The starting design is an 82-residue helical minibinder that lays its first and third helices against a largely helical site on the Colletotrichum azaphilone pigments biosynthesis cluster protein L N-terminal domain-containing protein. All structures and binding effects here are computed, not measured.

Target: MEVGASLLAFIGFGLTSIKTFHKFVTSIKDGPQRLHDLARALDSLRAAYERTQALQELPGILESSPSLLDQLRRCNDDVDRFSKTLVKMQIQPGERLYSTLRKKFKLPLCEDEIRDMLGIFSGHVNSFTLEISVLDMYISSIFFGSRPSNESQPNRAP

Starting binder: SKEEEQAKSLLKLLQNLAKLLFKRLQKLAGGNKSFRRQAKKIEKRAKKDLKDNAGNPQKLIAVFKRFVERSQKLRAKIRAAQ

In silico complex, binder last:
């Protein structure tokens, strides 16, 4: 199986899982600040995955990162693990209040568990953001000349 | 460590990208020996600086940013000569 096919599969699977997890977390009302921060980290992670997916269309770019497949695998595993823990909680219609869910499902929604999840996903976001910023810097360096990117001064005298 | 592993991964990525950018500069320079020598000098400095900073992700990014800037300046010179 080709490396490109594996990357496509991991990116696509991860995007679906991240979106599902994010939707679940954001459905909980009146949650603590760290739960809101987790939702933002998941959204940042989704954006990073979408950028990576877009970069896959450029030949050889993603293959320049020897650890990218392993990073995607590890992140997908973390998303899957925590989402299974949380998504299995049965929420009745109209019952999405954090205090109610926390009382019913103590361990997965305890402050320590939310803090752990946030730390893990913030770490993933930081790692992907670093790699994406480097890839974007390279891409800017090779495509800059094919577009008028210095248009801020096209009519300046002389 | 995890920080050390991240630095090794970043180093390899930057080395791969530096090779790609150098190849593009050489192609753009064509048969012009002066531009080809300038591209090689930029690449050699980048290789040295990346190796010298292999354990520090922030310094690796700074090195690569400077390499990109030098490459852009040479690219502009080559384009102006065409």

On binder helix 1, L10, L13, L14 and L17 cover a hydrophobic stretch formed by target L130, V134 and L135, while L20 and L21 meet target Y138. Helix 3 reaches target L130, M137, S141 and I142. Every mutation is made in the incumbent, the best binder so far.

L13 contacts target S64, S65, E131 and V134, L21 meets target Y138, and R79 grazes target G145. Is the L13Y, L21T, R79E mutant likely to gain or lose affinity?

Prediction: Likely to lose a great deal. No reliable binding pose emerges. Tyrosine may crowd its site, and threonine may cover the target's ring poorly.

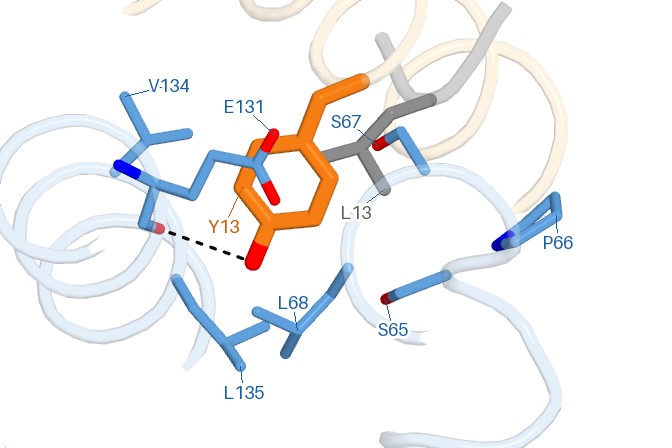
L13Y beside target S65, E131 and V134, with the old side chain gray, the new one orange and target residues blue. Here and below, any dashes link polar atoms that lie close in one sampled model; a bond that most other predictions lack is treated as absent in the text.

L10 rests on target L130, L20 and L21 on target Y138, and F64 on target M137. Do L10Y, L20Y, L21I and F64L sacrifice predicted binding strength?

Prediction: Yes, severely. The binder's placement becomes uncertain, perhaps because hydrophobic contacts on both helices change shape at once.

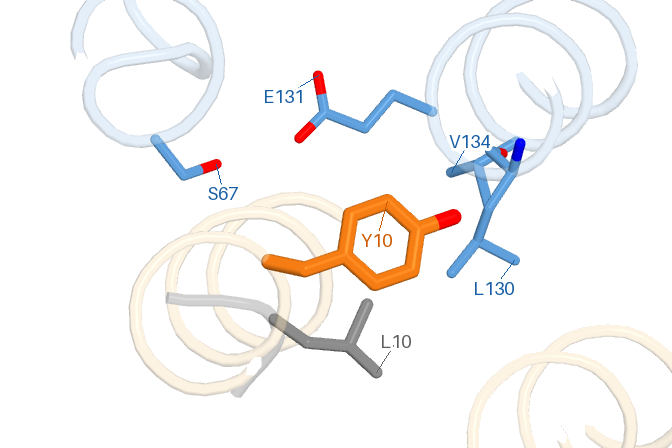
L10Y near target L130, E131 and V134.

L20 lies against target Y138, while K2 in helix 1 and K51 in helix 2 make no lasting target contact. Following K2Q, L20K and K51E, how does modelled binding compare with the incumbent's?

Prediction: The mutant binds better, and all three mutations carry forward. K20 still touches target Y138. Lysine's carbon chain may cover the ring while its charge stays in water, though the other mutations could also contribute.

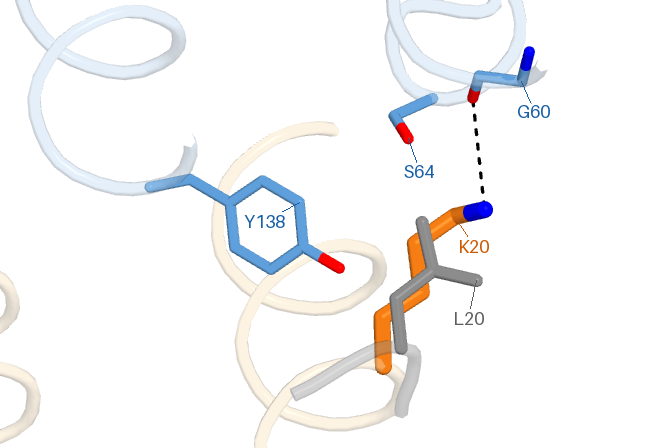
L20K with target G60, S64 and Y138.

L21 contacts target Y138, R24 contacts target I142, and P57 in helix 3 brushes target L130. Are L21I, R24Y and P57A together expected to enhance or reduce affinity?

Prediction: Expected to reduce it. Those contacts persist, I21 adds target S141, and binder Q72 gains hydrogen bonds to target S140. However, binder S9 loses its bonds to target Q71 and E131, and binder K12 leaves target P66, suggesting that the start of helix 1 loosens.

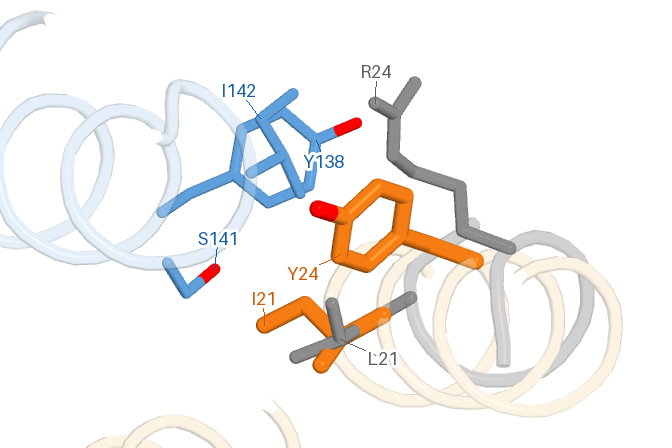
L21I and R24Y with target Y138, S141 and I142.

In the incumbent, L10 touches target V134, L21 touches target Y138, and E43 in helix 2 has no regular target partner. Do L10I, L21I and E43Y weaken the modelled interaction?

Prediction: Yes, greatly. I10 adds target L130 and I21 adds target S141, but binder K12 separates from target P66, and binder L13 and N16 no longer pack against target S64. Isoleucine's branching near the backbone may shift how the helix sits.

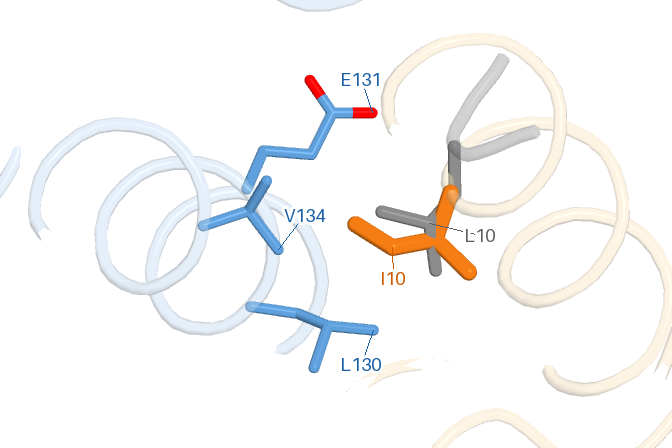
L10I beside target L130, E131 and V134.

K20, R24 and K65 lean on target Y138, I142 and M137 respectively, and P57 just reaches target L130. Is the K20N, R24L, P57E, K65R mutant likely to gain or lose affinity?

Prediction: Likely to lose heavily. All four positions keep their partners, and N20 adds a hydrogen bond to target S64. Binder K12 loses target P66, but the contacts do not explain so large a drop.

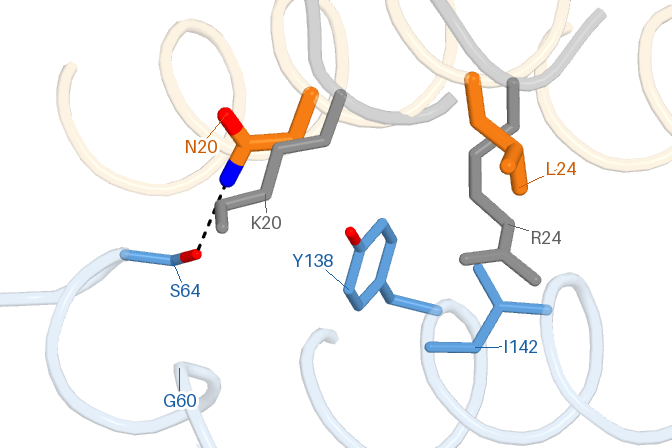
K20N and R24L with target S64, Y138 and I142.

S9 hydrogen-bonds to target S67, Q71 and E131, L13 nestles among target S64, S65, E131, V134 and L135, and binder I61 meets target L130. Do S9D, L13F and I61D sacrifice predicted binding strength?

Prediction: Yes, much of it, leaving no dependable pose. D9 may repel target E131, and D61 would put a charge against a hydrophobic surface.

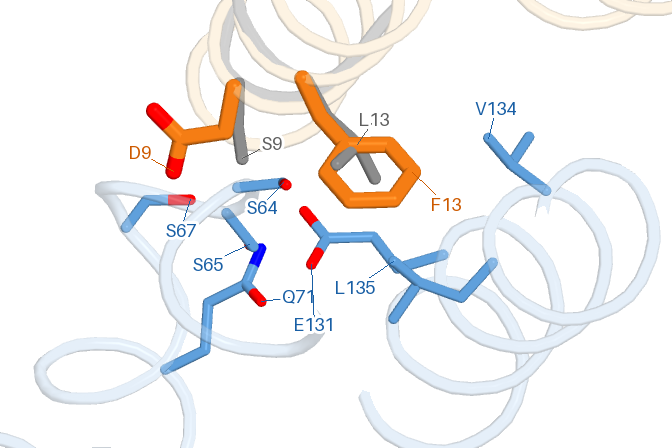
L13F and S9D laid onto the earlier design's pose, near target S67, Q71, E131 and V134.

L10 touches target V134, L17 sits among target S64, V134, L135 and Y138, and V68 meets target S141. Following L10F, L17F and V68A, how does computed binding compare with the incumbent's?

Prediction: The mutant binds far worse and has no clear placement. Two added rings may overcrowd helix 1's face, while alanine may leave a gap under helix 3.

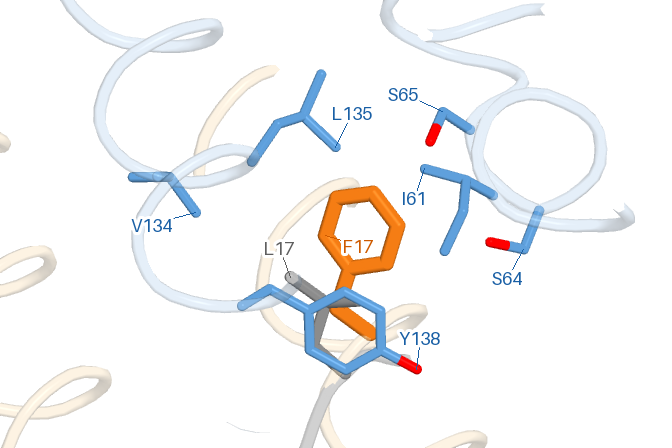
L17F among target I61, S64, V134, L135 and Y138.

L13 bridges the target's S64–S65 loop and the helix bearing V134, while R24 contacts target I142 and K65 contacts target M137. Are L13V, R24Q and K65R expected to be affinity-enhancing or affinity-reducing?

Prediction: Expected to be strongly reducing. The complex cannot be modelled with confidence. Valine may be too short to span that gap.

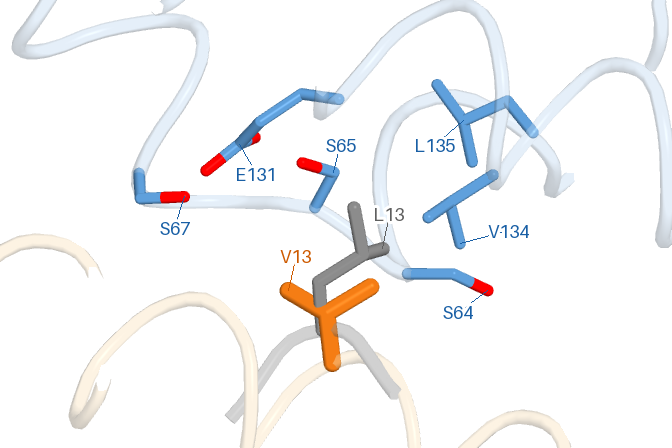
L13V with target S64, S65, V134 and L135.

L10 and L13 share target V134, R24 touches target I142, and F64 covers target V134 and M137. Do L10K, L13F, R24M and F64Y weaken the predicted interaction?

Prediction: Yes, sharply, and no convincing pose remains. A charge and a hydroxyl are probably costly to bury here, and F13 may be too bulky.

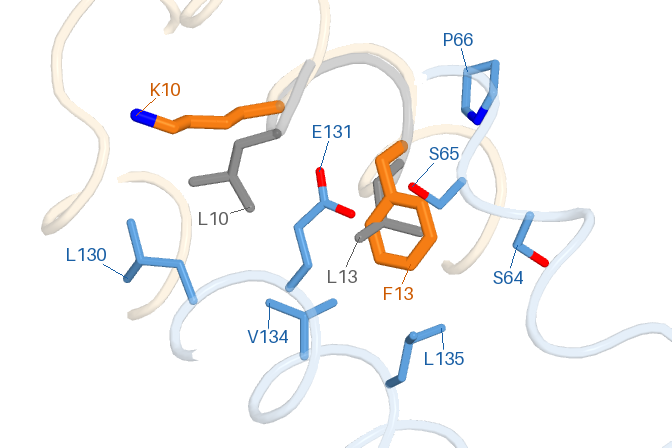
L13F and L10K laid onto the earlier design's pose, near target S65, L130, E131 and V134.

S9 bonds to target S67, Q71 and E131, and R75 to the backbone of target S141. K12 touches target P66, and L17 lies between target S64 and the helix bearing Y138. Is the S9Q, K12W, L17W, R75Y mutant likely to gain or lose affinity?

Prediction: Likely to lose substantially. Its docking is uncertain, possibly because the tryptophans need too much room and hydrogen bonds at both ends are disturbed.

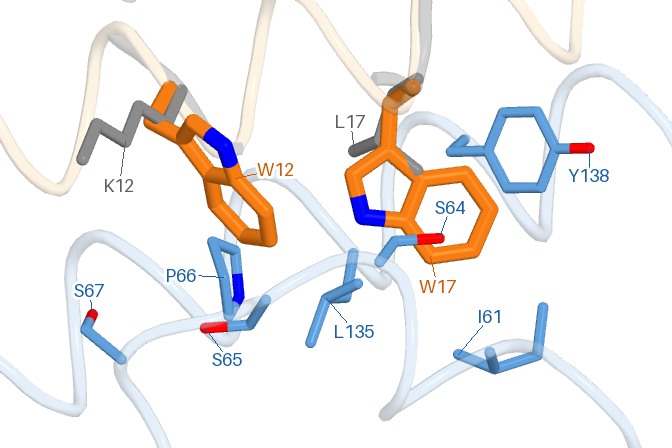
L17W and K12W laid onto the earlier design's pose, near target S64, P66, L135 and Y138.

K20 and L21 both contact target Y138, and R75 bonds to the backbone of target S141. Do K20G, L21I and R75M sacrifice modelled binding strength?

Prediction: Yes, by a wide margin, with no trustworthy pose. Glycine may destabilize helix 1, and methionine cannot replace arginine as a hydrogen-bond donor.

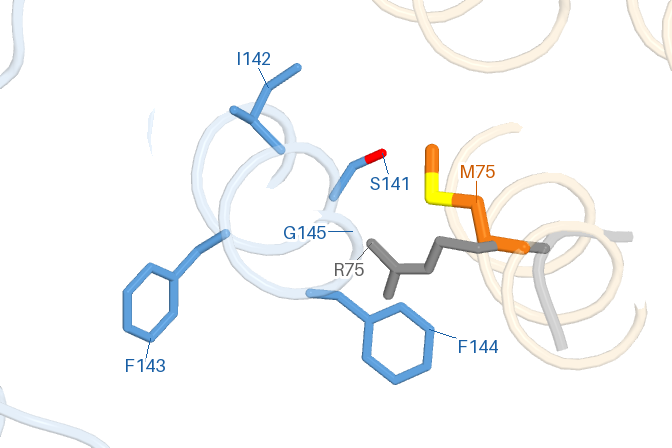
R75M near target S141, I142 and G145.

Q6 hydrogen-bonds to target S127, L10 meets target V134, and L17 contacts target S64, V134, L135 and Y138. Following Q6E, L10H and L17T, how does expected binding compare with the incumbent's?

Prediction: It is much worse, and the bound arrangement is unresolved. Replacing two leucines with more polar residues plausibly erodes the hydrophobic center of the interface.

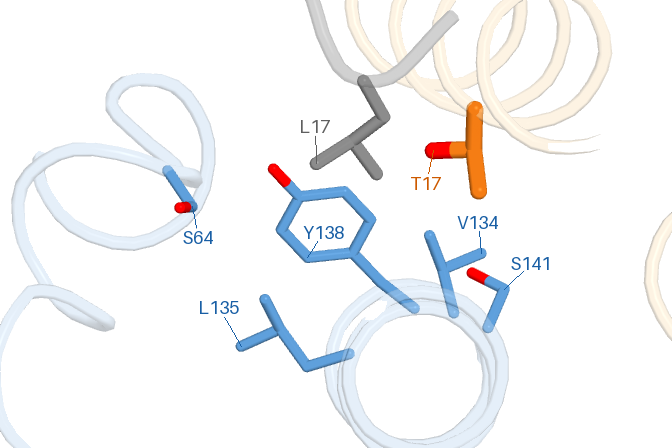
L17T with target S64, V134, L135 and Y138.

L10 and L17 both touch target V134, with L17 also reaching target S64, L135 and Y138. Binder I61 rests on target L130. Are L10V, L17R and I61P expected to enhance or reduce affinity?

Prediction: Expected to reduce it drastically. No reliable complex appears. Arginine may bury a charge, and proline may distort helix 3.

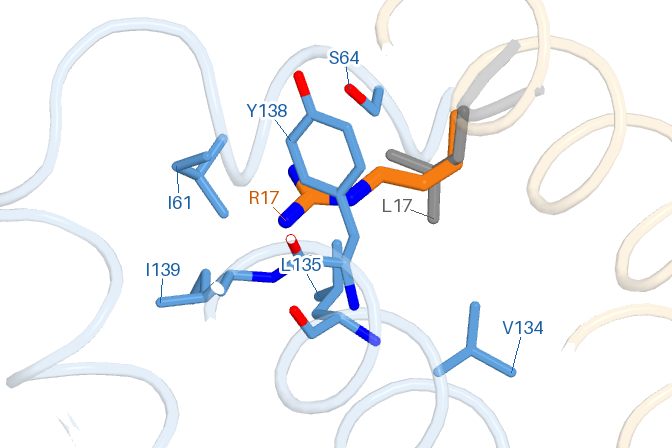
L17R laid onto the earlier design's pose, among target I61, V134, L135 and Y138.

K12 touches target P66, L14 touches target V134, and N16 lies against target S64, bonding to its backbone. L17 contacts target S64, V134, L135 and Y138. Do K12R, L14I, N16V and L17F weaken the computed interaction?

Prediction: No, it tightens, and this mutant becomes the incumbent. F17 trades target V134 for target I61, while I14 keeps target V134. R12 has no lasting contact, V16 only grazes target S64, and binder L13 leaves that serine. Binder K20 now hydrogen-bonds to it, and binder L10 gains target E131. The ring may fill the space toward the target's loop better. Since L17F fares badly alongside L10F and V68A, its companions appear to matter.

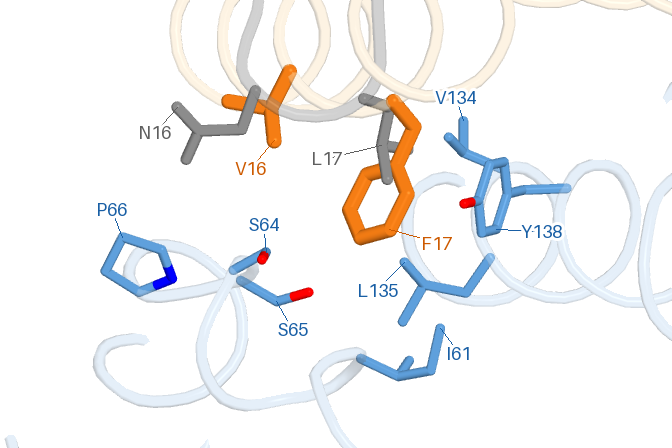
L17F and N16V with target I61, S64, L135 and Y138.

F17 contacts target I61, S64, L135 and Y138, L21 meets target Y138, and R24 meets target I142. Is the F17L, L21I, R24Y mutant likely to gain or lose affinity?

Prediction: Likely neither, so the incumbent stays. L17 touches target V134 and Y138, I21 keeps target Y138, and Y24 has no steady partner. Binder S9 and L10 lose target E131, but L10 regains target V134 and binder R12 bonds to target S67. These exchanges may cancel, and F17 does not appear essential.

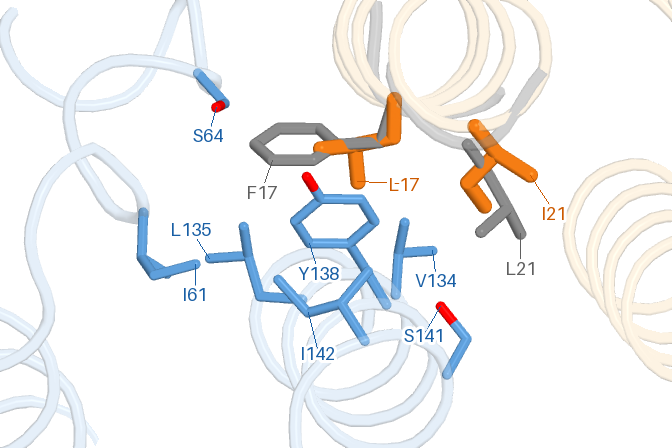
F17L and L21I with target I61, V134, L135 and Y138.

The best design carries K2Q, K12R, L14I, N16V, L17F, L20K and K51E. It has a confidently modelled interface and is predicted to bind far better than the start.

Final binder: SQEEEQAKSLLRLIQVFAKKLFKRLQKLAGGNKSFRRQAKKIEKRAKKDLEDNAGNPQKLIAVFKRFVERSQKLRAKIRAAQ

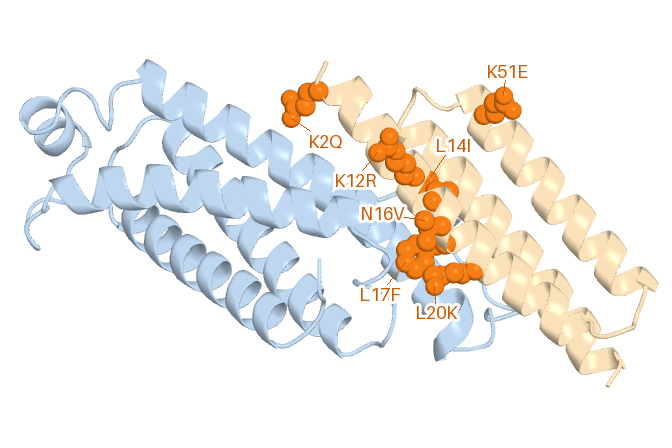
The final complex, with the target pale blue, the binder pale orange and side chains that differ from the start as orange spheres.

The predictions favor a closely fitted hydrophobic face on binder helix 1. That means leucines at 10 and 13, isoleucine or leucine at 14, and phenylalanine or leucine at 17, together covering target L130, V134, L135 and Y138. Binder K20 and L21 add cover for target Y138. On helix 3, hydrophobic I61 and F64, with K65's long chain, meet target M137. Polar residues suit the ends: binder Q6 bonds to target S127, S9 to target Q71 and E131, and R75 to the backbone of target S141.

Because mutations always come in groups, no single effect is isolated. Still, every mutant altering binder L10 or L13 is predicted to bind far worse, and none containing L21I improves. The predictions also favor avoiding threonine, arginine or tryptophan at binder position 17, charges within the hydrophobic patch, and new glycines or prolines in the contacting helices.